Scientist: The target is 6-phosphogluconolactonase from Pirellulaceae, possibly one domain of it. Its sequence is: MTKPTLGSLEVFDDIASISRQACDDLIPLCCDAIAARGVCRIALAGGSTPKLLYRLMAENQQAFDWAKIELFWGDERNVLPEDDDSNFRMVREAMLDHVPIPEANVFRVPIDPADPAATALQYEATLKAQFGGDSLQWDLVLLGMGDDAHTASLFPQTTAIDSSDRLFVENWVEKFDTFRQTLTAPAINSARNVWFLIGGAGKREALQHVWGDRQAPAEFPSQLIRPSAGKLRWMIAIDAMPETA
The binder is a 71-residue minibinder, and it starts as: QKKTDRISPKIREKLERIAKRKGLSDEELEEMKEEFVERVEEEFGEEQFDTMQEIIEDLGDLSILELLEGR

Predicted starting complex, target first:
């Protein structure tokens, strides 16, 4: 059975069971972060996969100390926050509207569709200010992965993959004819915890490459995720597990 | 019996809007509908189709295109 070269592997029946376990594990993660540092800082993922997790967190809201949780986005679409494509809107409707999180603790990407570069610089400045420097020591970064092995909005053969001196950048994604906004790999890799939540048979080939011996992050951007001092967890549904050759 | 009969009215409307925006033929729209069903079942499992379709209904067209890997 193919396994990741870095991090721990946990195999689940499906995305629903991944989401339940992730929600259960977030409780002690937040508690421990708050006890140690007074705050728990989480970079959220977009898309349909983590939406179920966010719903479960809202359903179990009494288990979280929302006044001590700060929420950020690992990536965003180049659309206003009211747009159906906004990752912020998805999280607001699934979770934020239903839990007692202070508005001051929610740090959305300040999208200006007409100026994606200025958007990225503004959010980068916010991140540096909130974390007190260039090392974004997230308590948790949530990540998904696409069939093309992209994570966050680090897509194959795009300029964001090569960003080594920035924390947050705009990224032109040709196949969607749009800009995306994304944490860079260095910004993710400074996290204390990174969790990949991945399901679906369409991910088998990508995971085989991501976990493979050949290092080609321009083709397989999830290979860039290598926390320098933190823990990496792969929470994988069985149908996404690569078949042994 | 077509598997695309399982597609909700809300998802059907989104796929039709995407097809119109991209200038797709009726045949290409039917292929996209079949692709949607296959991707949801592949990603989440056949037993989870209705649940995951409901989650996807509230997302924008770009999320659907990302599920389908774009064109």
């Amino acid at each position: 059975m193919t396994k990741p070269t870095l991090g721990s592997l946990e195999v689940f029946d499906d995305i629903a069971s991944i989401s339940r376990q992730a929600c259960d594990d977030l409780i002690p993660l937040c508690c421990d972060a708050i006890a140690a540092r007074g705050v728990c800082r989480i970079a959220l993922a977009g898309g349909s996969t983590p939406k179920l997790l966010y719903r479960l967190m809202a359903e179990n809201q009494q288990a979280f100390d929302w006044a001590k949780i700060e929420l950020f986005w690992g990536d965003e679409r180049n659309v206003l926050p009211e747009d159906d494509d906004s990752n912020f809107r998805m999280v607001r409707e699934a979770m934020l509207d239903h839990v007692p999180i202070p508005e001051a603790n929610v740090f959305r990407v300040p999208i200006d569709p007409a100026d994606p570069a200025a958007t990225a610089l503004q959010y980068e400045a916010t991140l540096k200010a909130q974390f007190g420097g260039d090392s974004l020591q997230w308590d948790l970064v949530l990540l998904g992965m696409g069939d093309d092995a992209h994570t966050a909005s680090l897509f194959p053969q795009t300029t964001a993959i090569d960003s080594s001196d920035r924390l947050f950048v705009e990224n032109w994604v040709e196949k969607f004819d749009t800009f995306r906004q994304t944490l860079t790999a260095p910004a993710i890799n400074s996290a204390r915890n990174v969790w990949f939540l991945i399901g679906g048979a369409g991910k088998r080939e990508a995971l085989q490459h991501v976990w493979g011996d050949r290092q080609a992050p321009a083709e397989f951007p999830s290979q860039l995720i290598r926390p320098s001092a933190g823990k990496l967890r792969w929470m994988i549904a069985i149908d996404a597990m690569p078949e042994t050759a | 019996q077509k598997k695309t009969d399982r597609i909700s009215p809300k998802i059907r409307e989104k796929l039709e809007r995407i097809a119109k925006r991209k200038g797709l033929s009726d045949e290409e729209l039917e292929e996209m509908k079949e692709e949607f069903v296959e991707r949801v079942e592949e990603e989440f499992g056949e037993e989870q189709f209705d649940t995951m379709q409901e989650i996807i209904e509230d997302l924008g067209d770009l999320s659907i295109l990302e599920l389908l890997e774009g064109r």
Where on the target does it aim?

Colleague: At a mixed surface. The target's I15, A16 and L52 offer greasy contact, with K51 and R55 on the same helix as L52. Acidic loop residues D84, D85, D147 and D148 lie near basic ones: R77, K175, R180 and K203. Every pose and every verdict on binding here is computed from predicted structures; nothing has been measured. The starting binder is the first reference, and the model can't place it on the target with any confidence.

Scientist: The first variant is E43D + E54R. E43 is on the binder's third helix and E54 on its fourth. One change shortens an acid, the other swaps an acid for a base. How does it fare?

Colleague: It is less likely to bind than the reference, by the model, so the starting design stays. Neither version has a trustworthy pose, so there are no contacts to explain the drop, and the two changes can't be told apart.

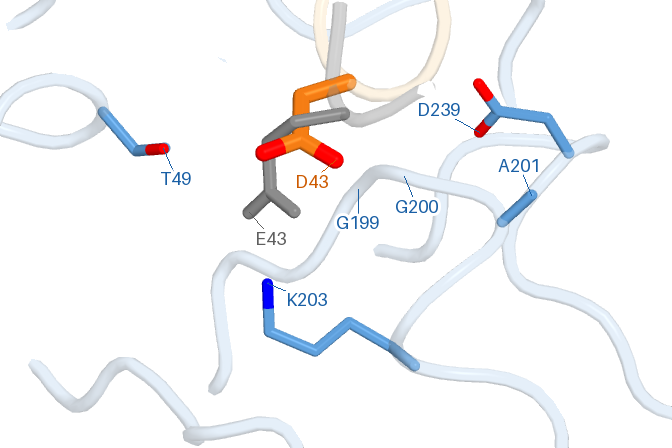
Close-up of E43D, old side chain gray and new one orange, with the target's T49, G199, G200, A201, K203 and D239 in blue. Dashes in these pictures mark polar contacts in a single prediction; the description keeps to bonds found in a majority of the models.

Scientist: Next is D58S + L59I, where helix 4 ends and a loop begins. D58S removes a negative charge; L59I keeps a greasy side chain but branches it nearer the backbone.

Colleague: This one is also less likely to bind, by the model, and isn't carried forward. Again neither binder is placed reliably. Even a change as mild as L59I can't be cleared or blamed, because it came with the loss of a charge next door.

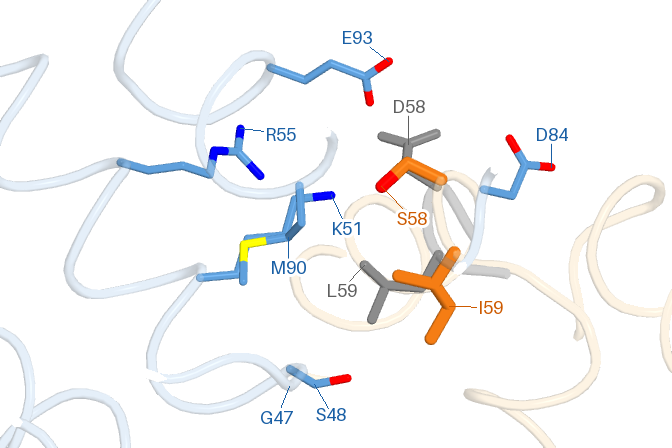
Close-up of L59I and D58S, with the target's G47, S48, K51, R55, D84, M90 and E93.

Scientist: Then a broader variant, E42F + E43M + D61S + L62R. It puts two greasy side chains in place of acids on helix 3, and on helix 5 it trades an acid for serine and a leucine for arginine.

Colleague: The model rates it less likely to bind, and the reference is unchanged. Three acids and a greasy residue go at once, which alters the binder's charge considerably, but without a dependable pose the cause stays open.

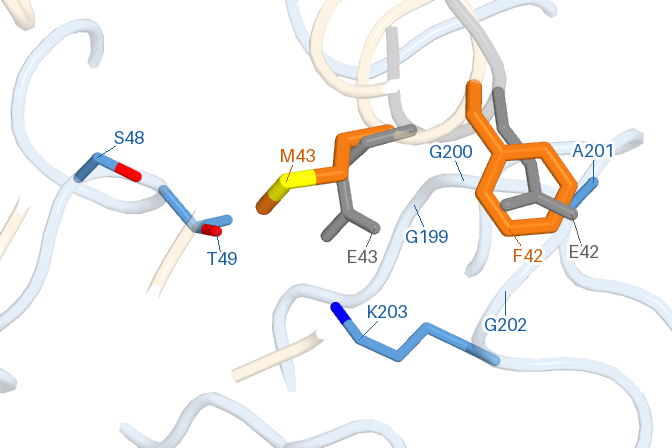
Close-up of E43M and E42F, with the target's S48, T49, G199, G200, A201, G202 and K203.

Scientist: E42I + E54L is narrower: two acids, on helices 3 and 4, both become greasy.

Colleague: By the model it is less likely to bind, so the starting design remains the reference. The contacts are silent here too. All we learn is that losing both acids together isn't favored.

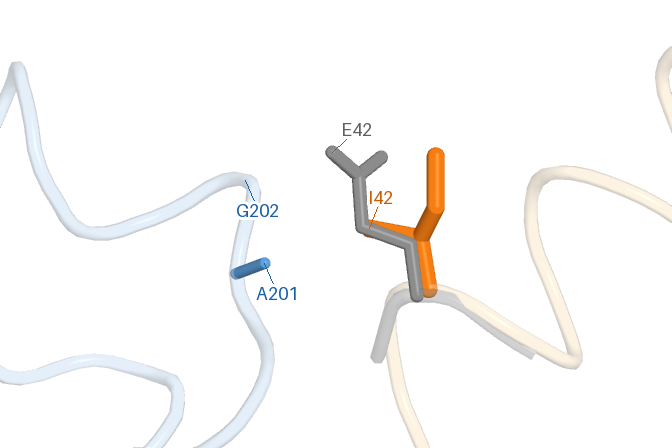
Close-up of E42I, with the target's A201 and G202.

Scientist: The next variant is F44Y + G60Y + D61Y + L65D. F44Y only adds a hydroxyl on helix 3. G60Y puts a bulky ring in a loop, D61Y replaces an acid with another ring, and L65D puts a charge where helix 5 had a greasy side chain.

Colleague: Less likely to bind, by the model; the reference holds. Neither binder has a reliable pose, and with four changes of such different sizes, none can be singled out.

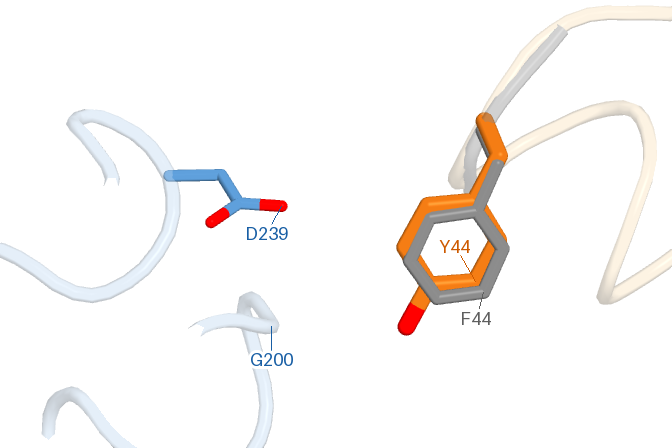
Close-up of F44Y, the old binder laid onto the new pose, with the target's G200 and D239.

Scientist: Now M52W + S63D, still on the starting design. M52W gives helix 4 a large aromatic side chain, and S63D gives helix 5 a negative charge.

Colleague: This variant is far more likely to bind, by the model, and becomes the reference. The binder now has a usable pose. In it, W52 lies against the target's I15 and L52, while D63 forms a salt bridge with R77, though it also sits near the like-charged D85. A broad aromatic suits a greasy patch and an acid suits an arginine, so both changes plausibly help, but the pair was never split.

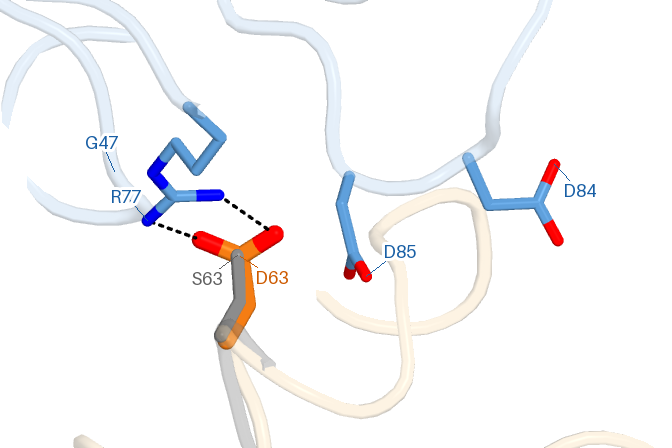
Close-up of S63D, with the target's G47, R77, D84 and D85.

Scientist: On that new reference, E42D + L59M. E42D shortens the helix 3 acid by one carbon; L59M swaps a branched greasy side chain in the loop for a longer, more flexible one.

Colleague: It is more likely to bind, by the model, and is carried forward. The contacts don't make the reason obvious. E42 had bonded backbone to backbone with A201, rested against it, and used its side chain to reach the backbone of G202; D42 keeps only slight contact with G200, A201 and D239. At 59, leucine met S48 and M90, whereas methionine meets G47, S48 and K51. Perhaps the flexible methionine fits that loop better, but this is only a guess from a paired change.

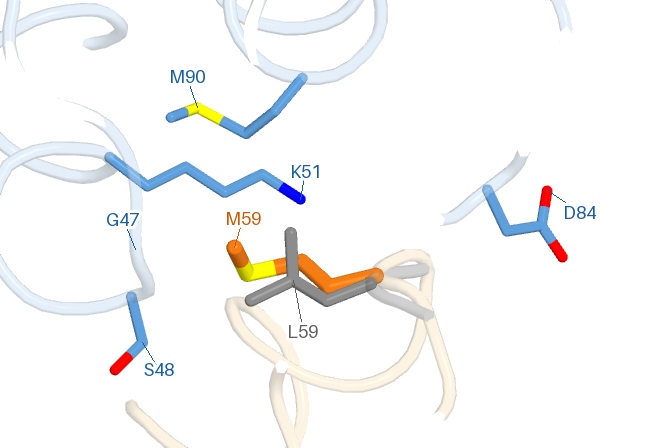
Close-up of L59M, with the target's G47, S48, K51, D84 and M90.

Scientist: The reference now has D42 and M59 too. The next variant is D5E + R21K + T51M + I56L. The first two keep their charge, on helices 1 and 2; the others alter greasy bulk on helix 4.

Colleague: It is more likely to bind, by the model, and becomes the reference. Positions 5 and 21 don't steadily touch the target before or after. M51 gains a light contact with A16 and L52 that T51 lacked, while L56 holds S48 more loosely than I56 did. Such small shifts don't really account for the gain.

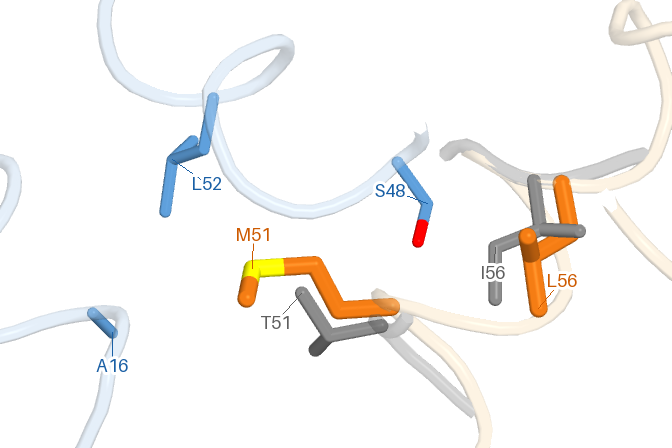
Close-up of I56L and T51M, with the target's A16, S48 and L52.

Scientist: Then E54D + E69K. E54D shortens an acid on helix 4; E69K reverses a charge near the end of helix 5.

Colleague: Far less likely to bind, by the model, so it is dropped. E54 had a salt bridge with R55, and the shorter D54 has no steady contact. E69 had a salt bridge with K175 and lay against it; K69 only grazes it. Two positive charges repel, which probably counts against K69, but both changes cost a salt bridge and their shares are unknown.

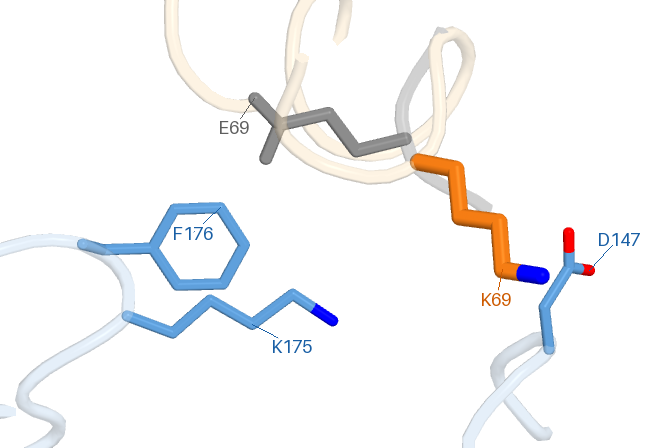
Close-up of E69K, with the target's D147, K175 and F176.

Scientist: F44V + E54Y comes next. One trims an aromatic on helix 3 to a small greasy side chain; the other replaces the helix 4 acid with an aromatic.

Colleague: By the model this is far less likely to bind, and the reference stays. F44 had lain against I15, while V44 makes only faint contact with I15 and D239. Y54 loses the salt bridge with R55. W52 moves as well, from L52 towards S48 and T49. Valine is probably too small to fill phenylalanine's place, though the lost charge pair may matter as much.

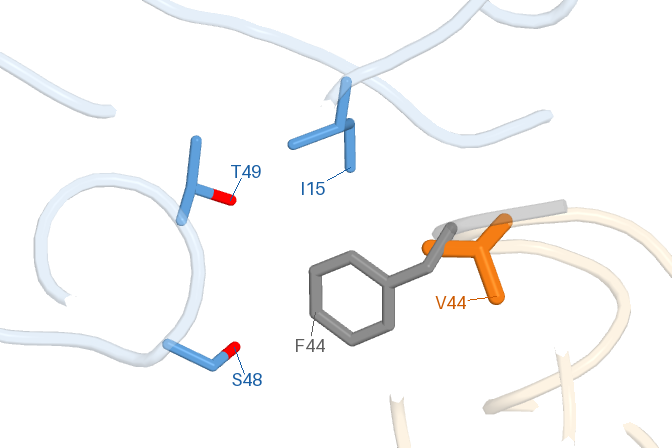
Close-up of F44V, with the target's I15, S48 and T49.

Scientist: Now F36Y + R71L. F36Y adds a hydroxyl on helix 3, and R71L turns the binder's last residue from charged to greasy.

Colleague: More likely to bind, by the model, and carried forward. Position 36 has no steady contact with the target either way. R71 had a salt bridge with D148 but sat close to the like-charged K175. L71 gives up that salt bridge, yet lies against D148, H150, K175 and F176. Losing the repulsion from K175 may outweigh losing the bridge, if the gain does come from position 71.

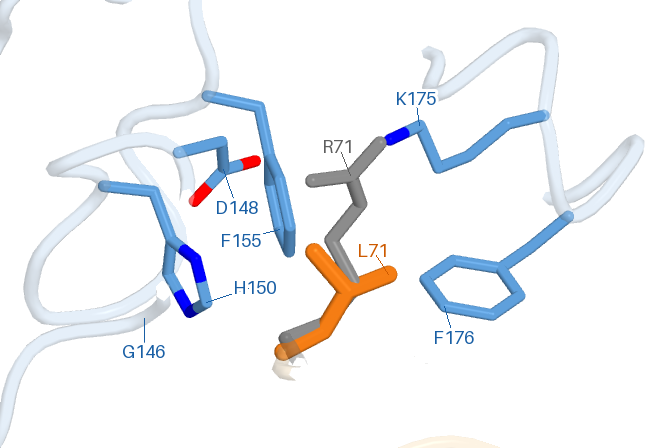
Close-up of R71L, with the target's G146, D148, H150, F155, K175 and F176.

Scientist: The reference now ends in L71. Next, E43G + Q48N: the helix 3 acid loses its whole side chain, and a loop amide becomes one carbon shorter.

Colleague: It is far less likely to bind, by the model, and is set aside. E43 had a salt bridge with the target's K203. G43 can't make one and only brushes I15, G199, G200 and D239. N48 still hydrogen-bonds to D14, as Q48 did, so the lost charge pair at 43 is the likelier cause.

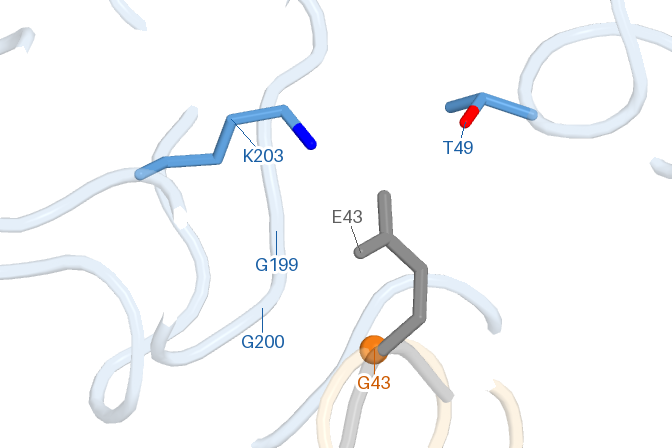
Close-up of E43G, with the target's T49, G199, G200 and K203.

Scientist: F44L + L62K trims the helix 3 aromatic to leucine and puts a positive charge on helix 5 in place of a greasy side chain.

Colleague: The model makes it far less likely to bind, and the reference stands. L44 touches D14, I15, S48 and T49 only lightly, where F44 rested firmly on I15. L62 had lain against R77, D85 and F176; K62 keeps D85, including its backbone hydrogen bond, but loses the other two. A lysine is probably a poor neighbor for R77, though the smaller side chain at 44 may share the blame.

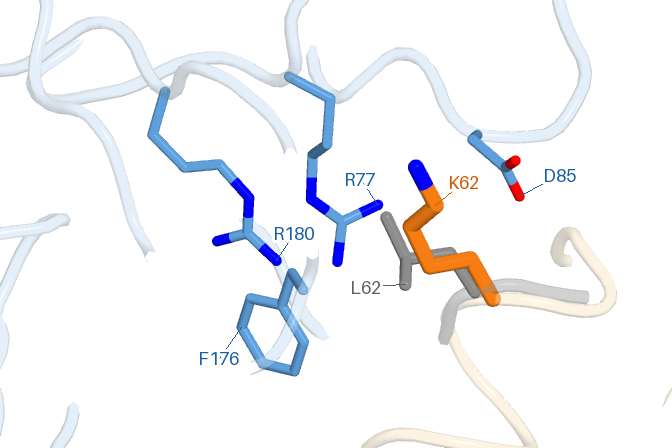
Close-up of L62K, with the target's R77, D85, F176 and R180.

Scientist: D42E + Q48N + M59L + L71R brings back three side chains that earlier references carried, at 42, 59 and 71, and shortens the amide at 48.

Colleague: Far less likely to bind, by the model, so nothing is carried forward. E42 recovers its bonds to A201 and G202, N48 keeps D14, and L59 returns to S48 and M90. R71, however, has only light contact with D147 and D148, without the salt bridge an arginine made there before. That may be part of the loss, but four changes came together. Regained contacts at 42 clearly don't rescue the variant.

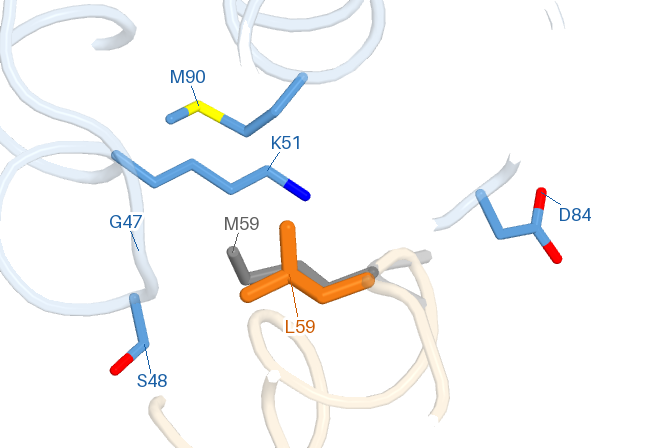
Close-up of M59L, with the target's G47, S48, K51, D84 and M90.

Scientist: Now the loops: D58K + M59G + G60K + G70N. An acid becomes a base, a methionine loses its side chain, and two glycines gain one.

Colleague: It is far less likely to bind, by the model, and the reliable pose disappears. In the reference, D58 lightly touches K51, R55 and E93, M59 covers G47, S48 and K51, and G60 and G70 bond backbone to backbone with D84 and D147. A lysine at 58 would bring positive charge towards K51 and R55, which probably hurts, but any of the four could contribute.

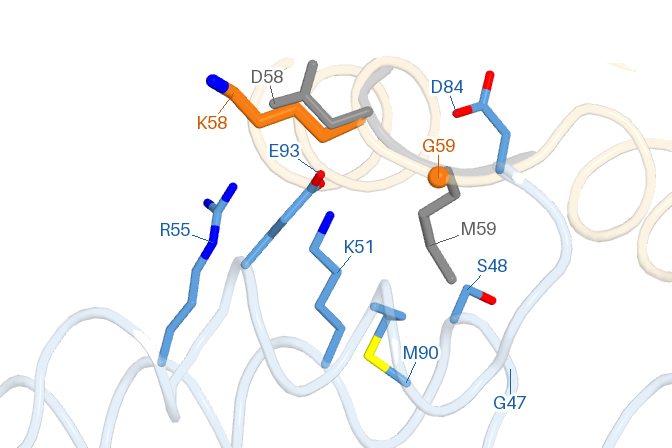
Close-up of M59G and D58K, the variant laid onto the earlier design's pose, with the target's G47, S48, K51, R55, D84, M90 and E93.

Scientist: I11L + D42E + W52F + L71R: a subtle greasy swap on helix 2, a longer acid on helix 3, a smaller aromatic on helix 4, and arginine back at the end.

Colleague: Far less likely to bind, by the model; the reference is kept. Position 11 has no steady contact in either version. F52 still lies against I15 and L52, and E42 again bonds to A201 and G202. L71's greasy contacts give way to a backbone hydrogen bond from R71 to D147. Losing those contacts may matter, but tryptophan's extra bulk is gone too, and the variant doesn't separate them.

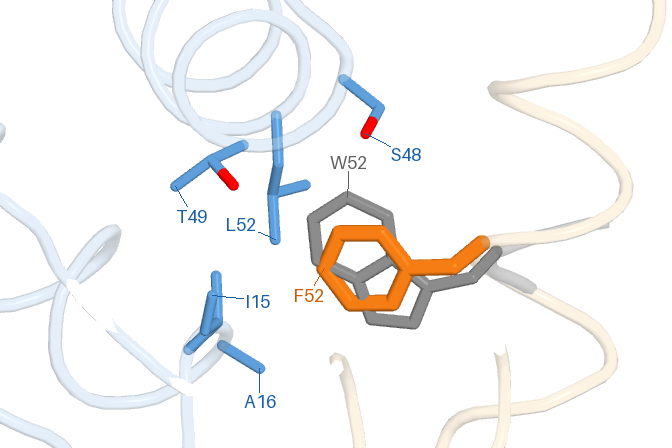
Close-up of W52F, with the target's I15, A16, S48, T49 and L52.

Scientist: And E43R + L62K, which puts positive charges on helices 3 and 5 in place of an acid and a leucine?

Colleague: It is less likely to bind, by the model, so the reference survives. E43's salt bridge with K203 becomes a like-charge meeting: R43 lies against I15 and K203. K62 keeps D85 but again loses R77 and F176. Both changes bring positive charge towards a basic target residue, which is the likeliest trouble.

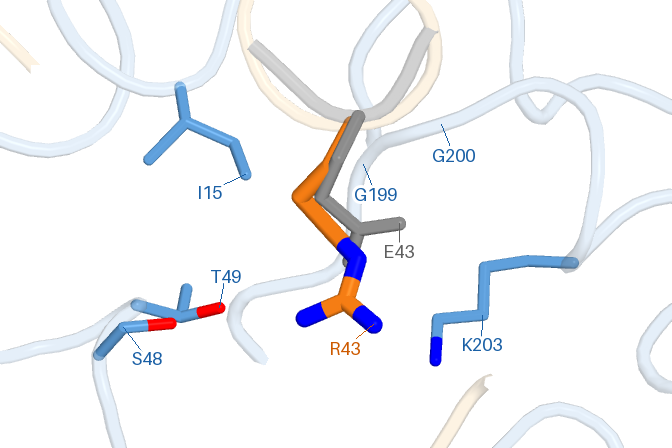
Close-up of E43R, with the target's I15, S48, T49, G199, G200 and K203.

Scientist: So which design finishes best?

Colleague: The one that took up F36Y + R71L, on top of the three earlier gains. By the model it is far more likely to bind than the starting design. Its sequence is: QKKTERISPKIREKLERIAKKKGLSDEELEEMKEEYVERVEDEFGEEQFDMWQEILEDMGDLDILELLEGL

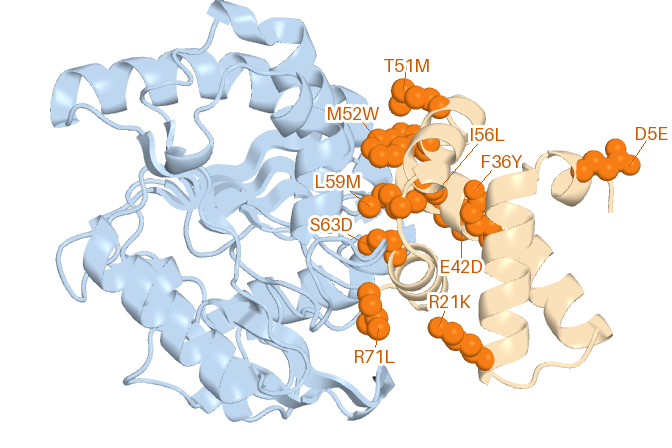
The whole final complex, target pale blue and binder pale orange, with the side chains that differ from the start as orange spheres.

Scientist: What does this target want from a binder, then?

Colleague: The predictions favor aromatics over the greasy patch: F44 on I15, and W52 on I15 and L52. Valine and leucine at 44 both appear in variants that fare far worse, always beside another change.

They favor acids facing the target's basic residues: E43 for K203, E54 for R55, D63 for R77, and E66 for R77 and R180. Every replacement tried at 43 or 54 sits in a losing variant, including the shorter aspartate, so both charge and length seem to matter. Lysine at 69, near K175, also looks unwise, though it was only tried beside E54D.

Greasy side chains suit L62, against R77 and F176, and L65, against F176. L71 also looks better than arginine beside K175, and M59 suits the loop at G47, S48 and K51, though both rest on combined changes. G60 and G70 are best left alone, since their backbones bond to D84 and D147.

Above all, avoid new positive charge facing K203, R77 or K175. And don't just count contacts: D42 touches less than E42, yet it belongs to the design the model prefers.